The target is Veg protein, from Bacillota: MAAKGILSAIKEDLDAYVGKKIRLKANRGRKKVIERVGILEKTYPNIFVVKLDEKKNSVRRVSFSYTDILTEAVELTVCREDGEVKICGNKS

The starting binder is a nanobody of 116 residues: EVQLVESGGGLVQPGRSLTLSCAASGFTSSIHIMGWYRQAPGKQRELVAAIARSDTYYADSVKGRFTISRDNAKNSIYLQMNSLRPEDTALYYCAAYDRSSGRWYWGQGTQVTVSS

Predicted complex (target, then binder):
């Protein structure tokens, strides 16, 4: 069950990064963590969409719920446009 | 610096209750979400409950048994754990998301052990 206020707060945080380069780290119940670079393309009320660079010159769009951030199934890190890679999510 | 201090853990028998407390310091109005996570030996850390203002989220495994609450005046959250089961045995962490830094902050954890 998703709480509207919590999801809206996460969406509001992500709205500022639409169009920015991001690093996506995902663990969807598999043994391996998947890490990809892409663009935070758009935020919708219940989901957000990232455009990921894939091998072989292809682009793939994937969507996630804001609950995925809350449960740590997905971690987004904002990359600076000048080529500098920064981790904006941190679990210490 | 942001600091989170958990308390209230202990050893209890199945079916009993515990209340965990988490006091936050060094925070400002930028903290949007606070919550409880737990990690059992050999398992990944998992979300237990989260709160933003008055809105709450619970993992399915604890829904109906656990209640999260927040005291904004004390900058604290609580987890009321009822009907405890051996499966609830874990190190329980308080966590807070600071939107100004984009970072999650974590306490050191408080041990809850449910055993007969």
């Amino acid at each position: 069950m998703a709480a509207k206020g919590i999801l809206s707060a996460i969406k509001e945080d992500l709205d500022a990064y639409v169009g920015k380069k991001i690093r996506l780290k995902a663990n969807r119940g598999r043994k391996k963590v998947i890490e990809r670079v892409g663009i935070l393309e758009k935020t919708y009320p219940n989901i957000f969409v990232v455009k990921l660079d894939e091998k072989k010159n292809s682009v793939r769009r994937v969507s996630f719920s804001y609950t995925d951030i809350l449960t740590e199934a997905v971690e987004l890190t904002v990359c600076r446009e000048d080529g500098e890679v920064k981790i904006c999510g941190n679990k210490s | 610096e942001v600091q989170l201090v958990e308390s209230g853990g202990g050893l209890v028998q199945p079916g009993r209750s515990l209340t965990l407390s988490c006091a936050a310091s060094g925070f400002t109005s930028s903290i949007h979400i606070m919550g409880w996570y737990r990690q059992a030996p050999g398992k990944q850390r998992e979300l237990v409950a989260a709160i933003a203002r008055s809105d709450t989220y619970y993992a399915d495994s604890v829904k109906g048994r656990f209640t999260i609450s927040r005291d904004n005046a004390k900058n604290s959250i609580y987890l009321q754990m009822n009907s405890l089961r051996p499966e609830d045995t874990a190190l329980y962490y308080c966590a807070a998301y600071d939107r100004s830094s984009g970072r999650w902050y974590w306490g050191q954890g408080t041990q809850v052990t449910v055993s007969s």

The site we follow on Veg spans helical residues from A2 to Y17, the helical pair I69 and L70, E72 in a loop, and a strand from E75 to V78. Numbering is sequential along each chain, with no antibody scheme. Every structure and outcome here is a prediction, with no measured affinity behind it. Each variant is built on the baseline, the best design so far.

The starting nanobody has no reliable placement on Veg, so its contacts are unknown. What happens with D55->I/Y97->T, in its binding loops CDR2 and CDR3? The modelled interface deteriorates. The placement stays uncertain, leaving no contacts to explain why.

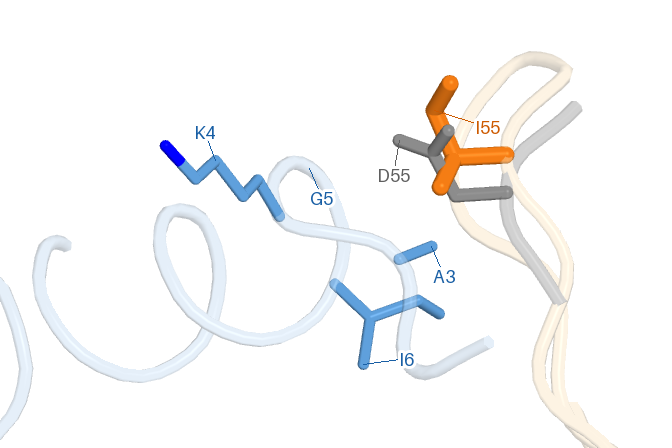
Binder D55->I beside target A3, K4, G5 and I6, with the old side chain gray, the new one orange and target residues blue. The close-ups each come from a single predicted structure, whose polar contacts are dashed; the text follows the consensus of the predictions, so the two can differ.

How about Y57->N, which trades a CDR2 ring for a small amide? This also does worse than the start, and again there is no trustworthy pose to interpret.

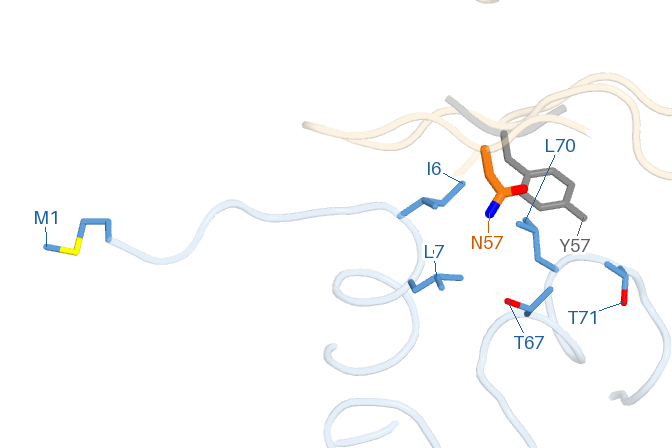
Binder Y57->N, with target I6, L7, T67 and L70.

Do milder changes, D55->T/R99->K in CDR2 and CDR3, make a difference? The prediction worsens, and the nanobody remains unsettled. The start is still our baseline.

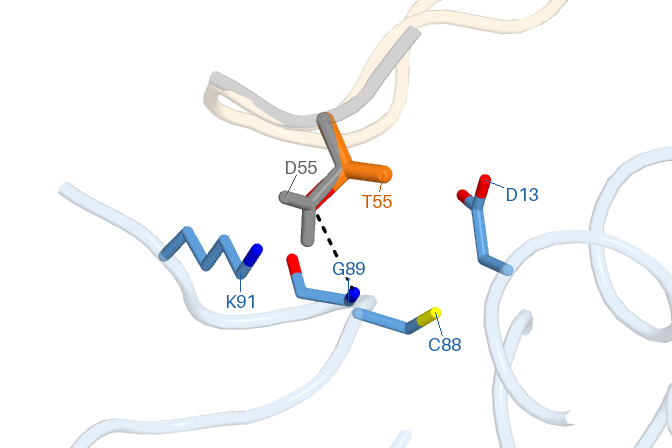
Binder D55->T, with the old binder laid onto the new pose, near target D13, C88, G89 and K91.

What of G102->L/R103->Q, which gives CDR3 a hydrophobic side chain and removes a positive charge? The modelled interface improves greatly, and both mutations enter the baseline. A definite pose appears: binder L102 nestles against target L14, Y17, L76 and V78, while Q103 hydrogen-bonds to target T77 and the backbone of L76. Leucine probably anchors the loop between helix and strand while glutamine aligns it, though we cannot divide the credit.

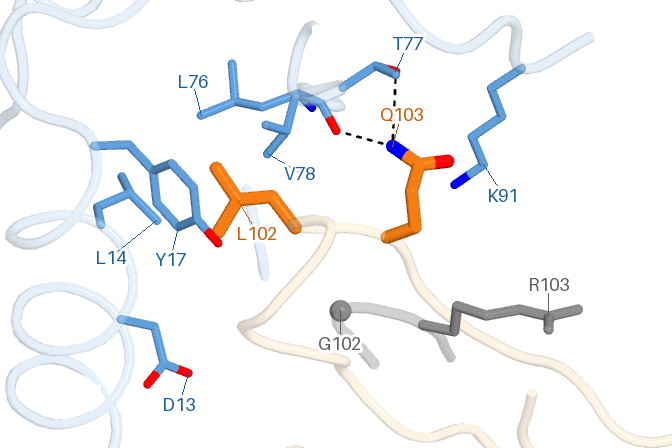
Binder G102->L/R103->Q, with target L14, Y17, L76, T77 and V78.

In CDR1, H32 hydrogen-bonds to target D13. What follows from H32->S? The interface improves in the model, and serine is carried forward. It keeps that hydrogen bond, while binder Y97 gains contact with D13 and binder A52 leaves target I6. Perhaps the smaller side chain lets its neighbours settle around the aspartate.

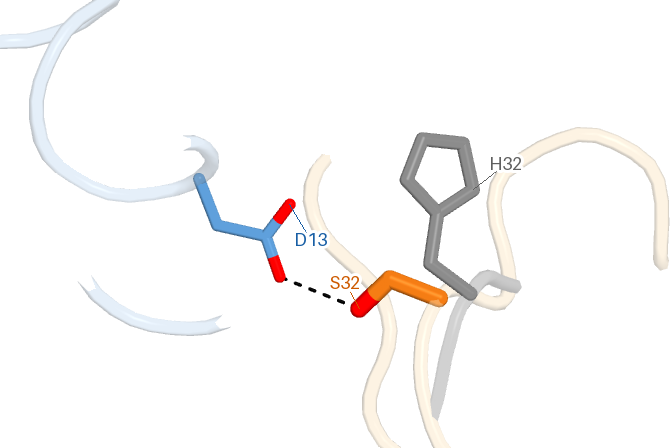
Binder H32->S beside target D13.

Next door, I33 rests on target I6, A9 and I10, while I51 in CDR2 just grazes I6. How does I33->Y/I51->N fare? The modelled interface deteriorates sharply, and the pose becomes unreliable. Tyrosine may be too bulky for this helix face, or asparagine may disturb the nanobody's own packing.

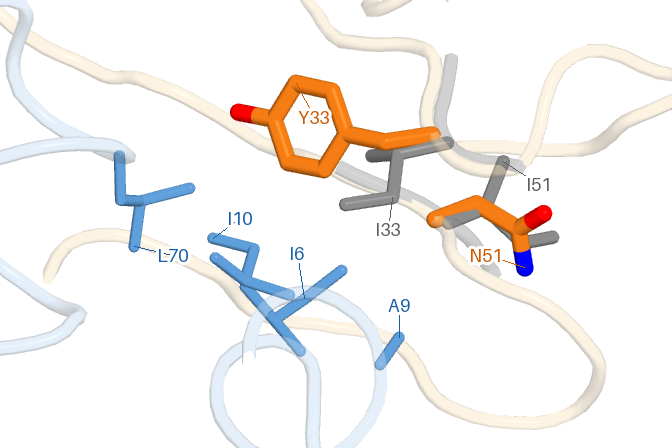
Binder I33->Y/I51->N, with target I6, A9, I10 and L70.

R53 in CDR2 forms a salt bridge with target E12. R99 in CDR3 lies against target D13 and hydrogen-bonds through its backbone to Y17. What does R53->H/R99->L do? It sets the prediction far back. L99 preserves both contacts, but H53 finds no lasting partner, and binder Y97 and L102 lose their hold on D13. Removing two positive charges near an acidic stretch of helix is a plausible cause.

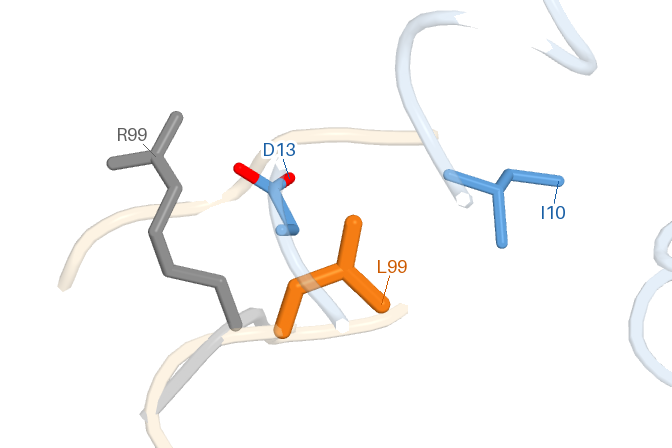
Binder R99->L, with target I10 and D13.

Within CDR3, the backbone of S100 bonds to target Y17, while W104 leans on target L70 and hydrogen-bonds to the backbone of I69. Where does S100->I/W104->L take us? To a much poorer modelled interface. I100 retains its backbone bond, but L104 only brushes I69, L70 and E72. Leucine lacks tryptophan's broad ring and hydrogen-bond donor, which may explain the loss, although I100 could contribute.

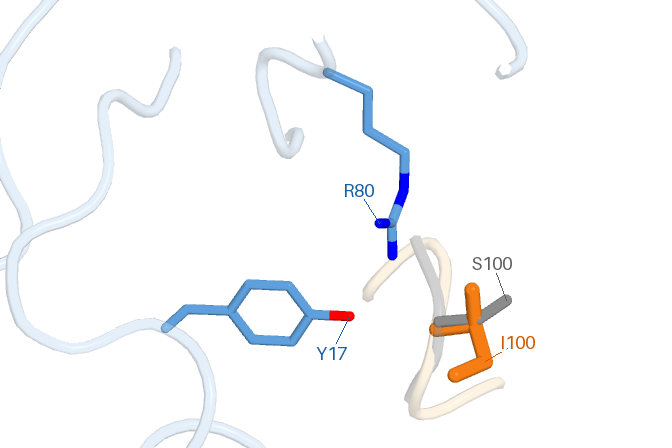
Binder S100->I, with target Y17 and R80.

Binder L102 now touches target D13, L14, Y17, L76 and V78, and S100 has its bond to Y17. What would you expect from S100->F/L102->V? The computed deterioration is large. The backbone of F100 bonds to target Y17 and R80, but V102 reaches only Y17 and V78, and binder Q103 loses its bonds to E75 and L76. Valine seems too short to fill the patch, though it is not tested alone.

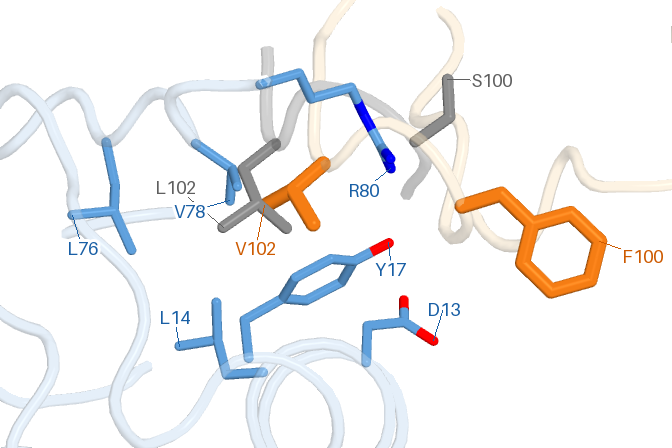
Binder S100->F/L102->V, with target L14, Y17, L76, V78 and R80.

Binder Y97 sits against target D13 and I69, and R99 engages D13 and Y17. What comes of Y97->F/R99->Y? The modelled interface holds about level, and the baseline stands. Both replacements keep those contacts, with some gains and losses elsewhere. Apparently neither the hydroxyl at 97 nor the charge at 99 is essential in this pairing.

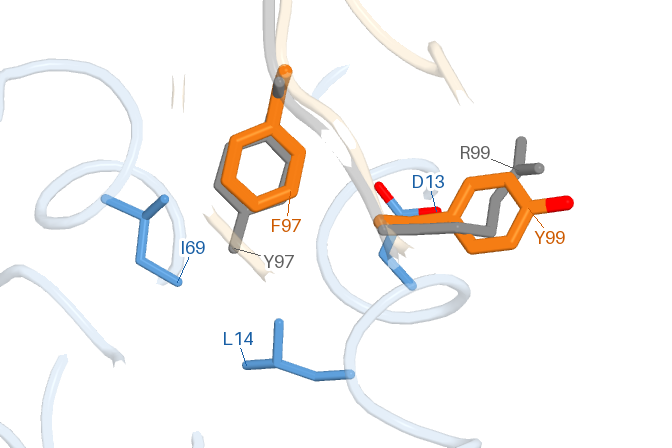
Binder Y97->F/R99->Y, with target D13, L14 and I69.

And R99->W alone, replacing the same arginine beside target D13 and Y17? Here the modelled interface deteriorates severely. Tryptophan adds contact with target I10 and L14 and a hydrogen bond to D13. Yet binder I33 loses target I6, L102 loses D13, and Q103 loses its bond to E75. Since tyrosine is tolerated, the larger double ring may be displacing its neighbours.

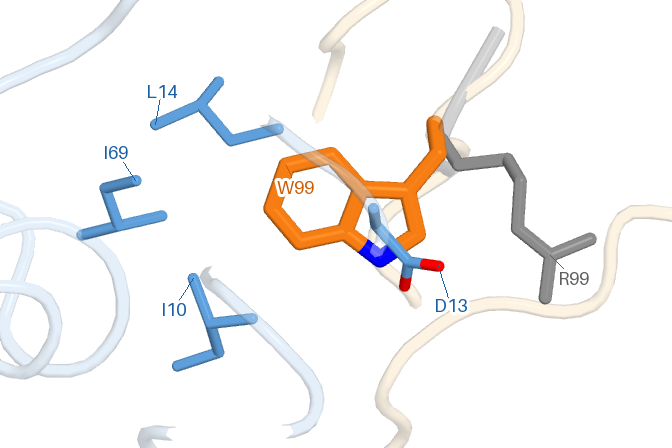
Binder R99->W, with target I10, D13, L14 and I69.

Binder I33 covers target I6, A9 and I10, and L102 lies between helix and strand. How does the model respond to I33->V/L102->Y? With a far worse result and no dependable pose. Valine may underfill one spot, or tyrosine overfill the other.

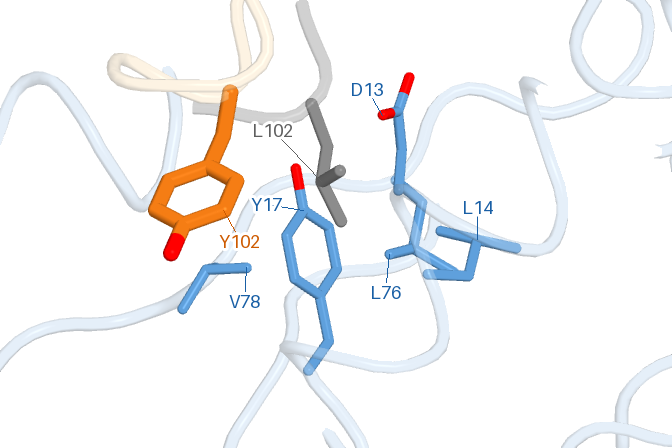
Binder L102->Y, with target D13, L14, Y17, L76 and V78.

Binder D55 rests against target G5, and S100 bonds to Y17. What if both turn hydrophobic, in D55->L/S100->L? The predicted interface suffers badly. Both contacts survive, and binder A52 and Y57 gain target I6 as I33 loses it. That hints at a shifted fit, but the contacts do not explain so large a decline.

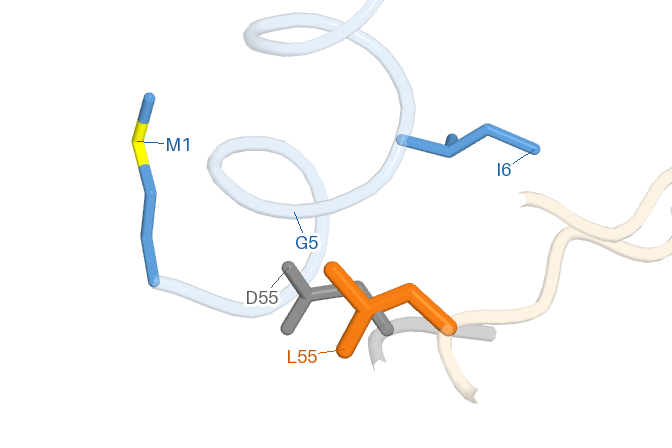
Binder D55->L, with target M1, G5 and I6.

Take D55 again, on target G5, together with Y97, on D13 and I69. What does D55->I/Y97->R bring? A steep deterioration of the modelled interface. I55 touches target G5 and I6, and binder I33 again loses I6. R97 forms a salt bridge with D13 but gives up I69. The new charge pair may be a poor exchange for aromatic packing, though either mutation could be responsible.

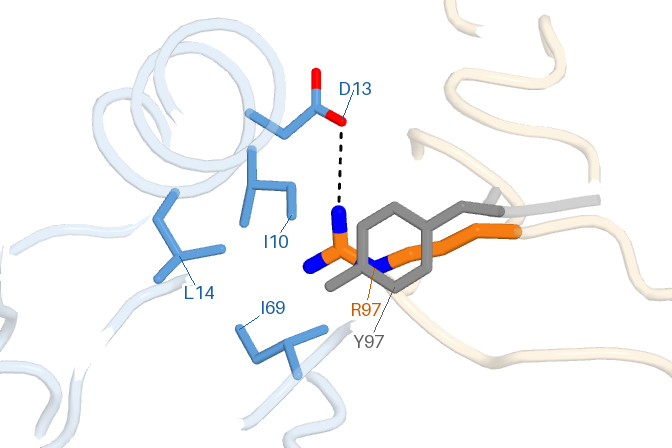
Binder Y97->R, with target I10, D13, L14 and I69.

S101 in CDR3 only skims target Y17, L76, T77 and V78. Does S101->V matter? The prediction is essentially unchanged, so serine stays. Valine skims the same residues, suggesting that this side chain contributes little. Binder I33 loses target I6 here too, so that loss alone is unlikely to explain the earlier declines.

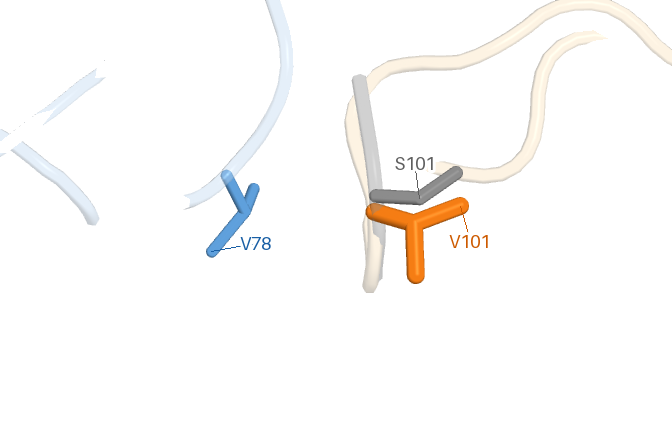
Binder S101->V beside target V78.

Return to binder I33, on target I6, A9 and I10, and L102, on the patch around L14 and V78. What happens with I33->Y/L102->Y? The modelled interface deteriorates drastically, and the nanobody can no longer be placed with confidence. Crowding by the rings is a reasonable guess, with no contacts to confirm it.

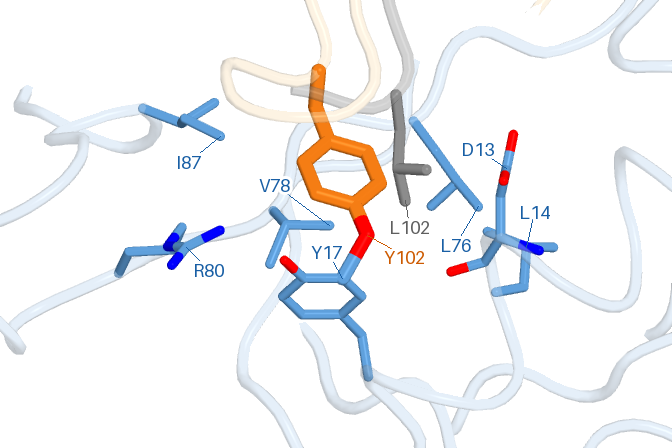
Binder L102->Y, with target L14, Y17, L76, V78, R80 and I87.

Binder D55 lies on target G5, while D98 in CDR3 has no consistent target partner. How does D55->A/D98->S turn out? The modelled interface improves, and both mutations are kept. A55 still touches G5 and S98 still has no steady partner, so the contacts offer little explanation. Shedding two negative charges may ease the approach to an acidic site. Bulkier neutral residues at 55 appear only in poorer variants, so small size may matter, or the gain may come from S98.

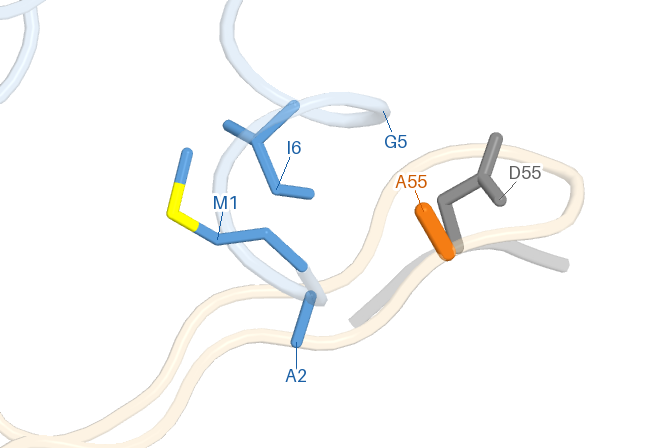
Binder D55->A, with target M1, A2, G5 and I6.

The best design overall carries H32->S/D55->A/D98->S/G102->L/R103->Q, and its confidently predicted interface is far better than the start's.

Its sequence is: EVQLVESGGGLVQPGRSLTLSCAASGFTSSISIMGWYRQAPGKQRELVAAIARSATYYADSVKGRFTISRDNAKNSIYLQMNSLRPEDTALYYCAAYSRSSLQWYWGQGTQVTVSS

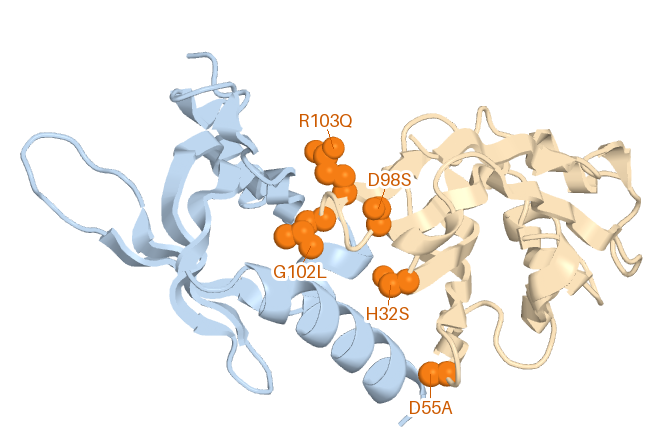
The final complex, with the target pale blue, the binder pale orange and side chains that differ from the start as orange spheres.

So what does Veg want from a binder? The predictions favor leucine at 102, filling the hydrophobic patch of target L14, Y17, L76 and V78, beside glutamine at 103, hydrogen-bonding to E75 and T77. Along the target helix, they favor isoleucine at 33 on I6, A9 and I10, with a small polar residue at 32 and an aromatic ring at 97 around D13. Alanine at 55 and serine at 98 are favored as a pair. The backbone at 99 and 100 holds target Y17, and tryptophan at 104 holds I69 and L70. The binder's framework completes the interface, with Y37 and L47 on target L70, and R45 and W106 on E72.

The predictions disfavor tryptophan at 99. On evidence from paired mutations only, they also disfavor tyrosine or valine at 33 and 102, large hydrophobic residues at 55 and 100, arginine at 97, and giving up R53 or W104. Extra contacts at one position are no guarantee of a better modelled interface when neighbouring residues lose theirs.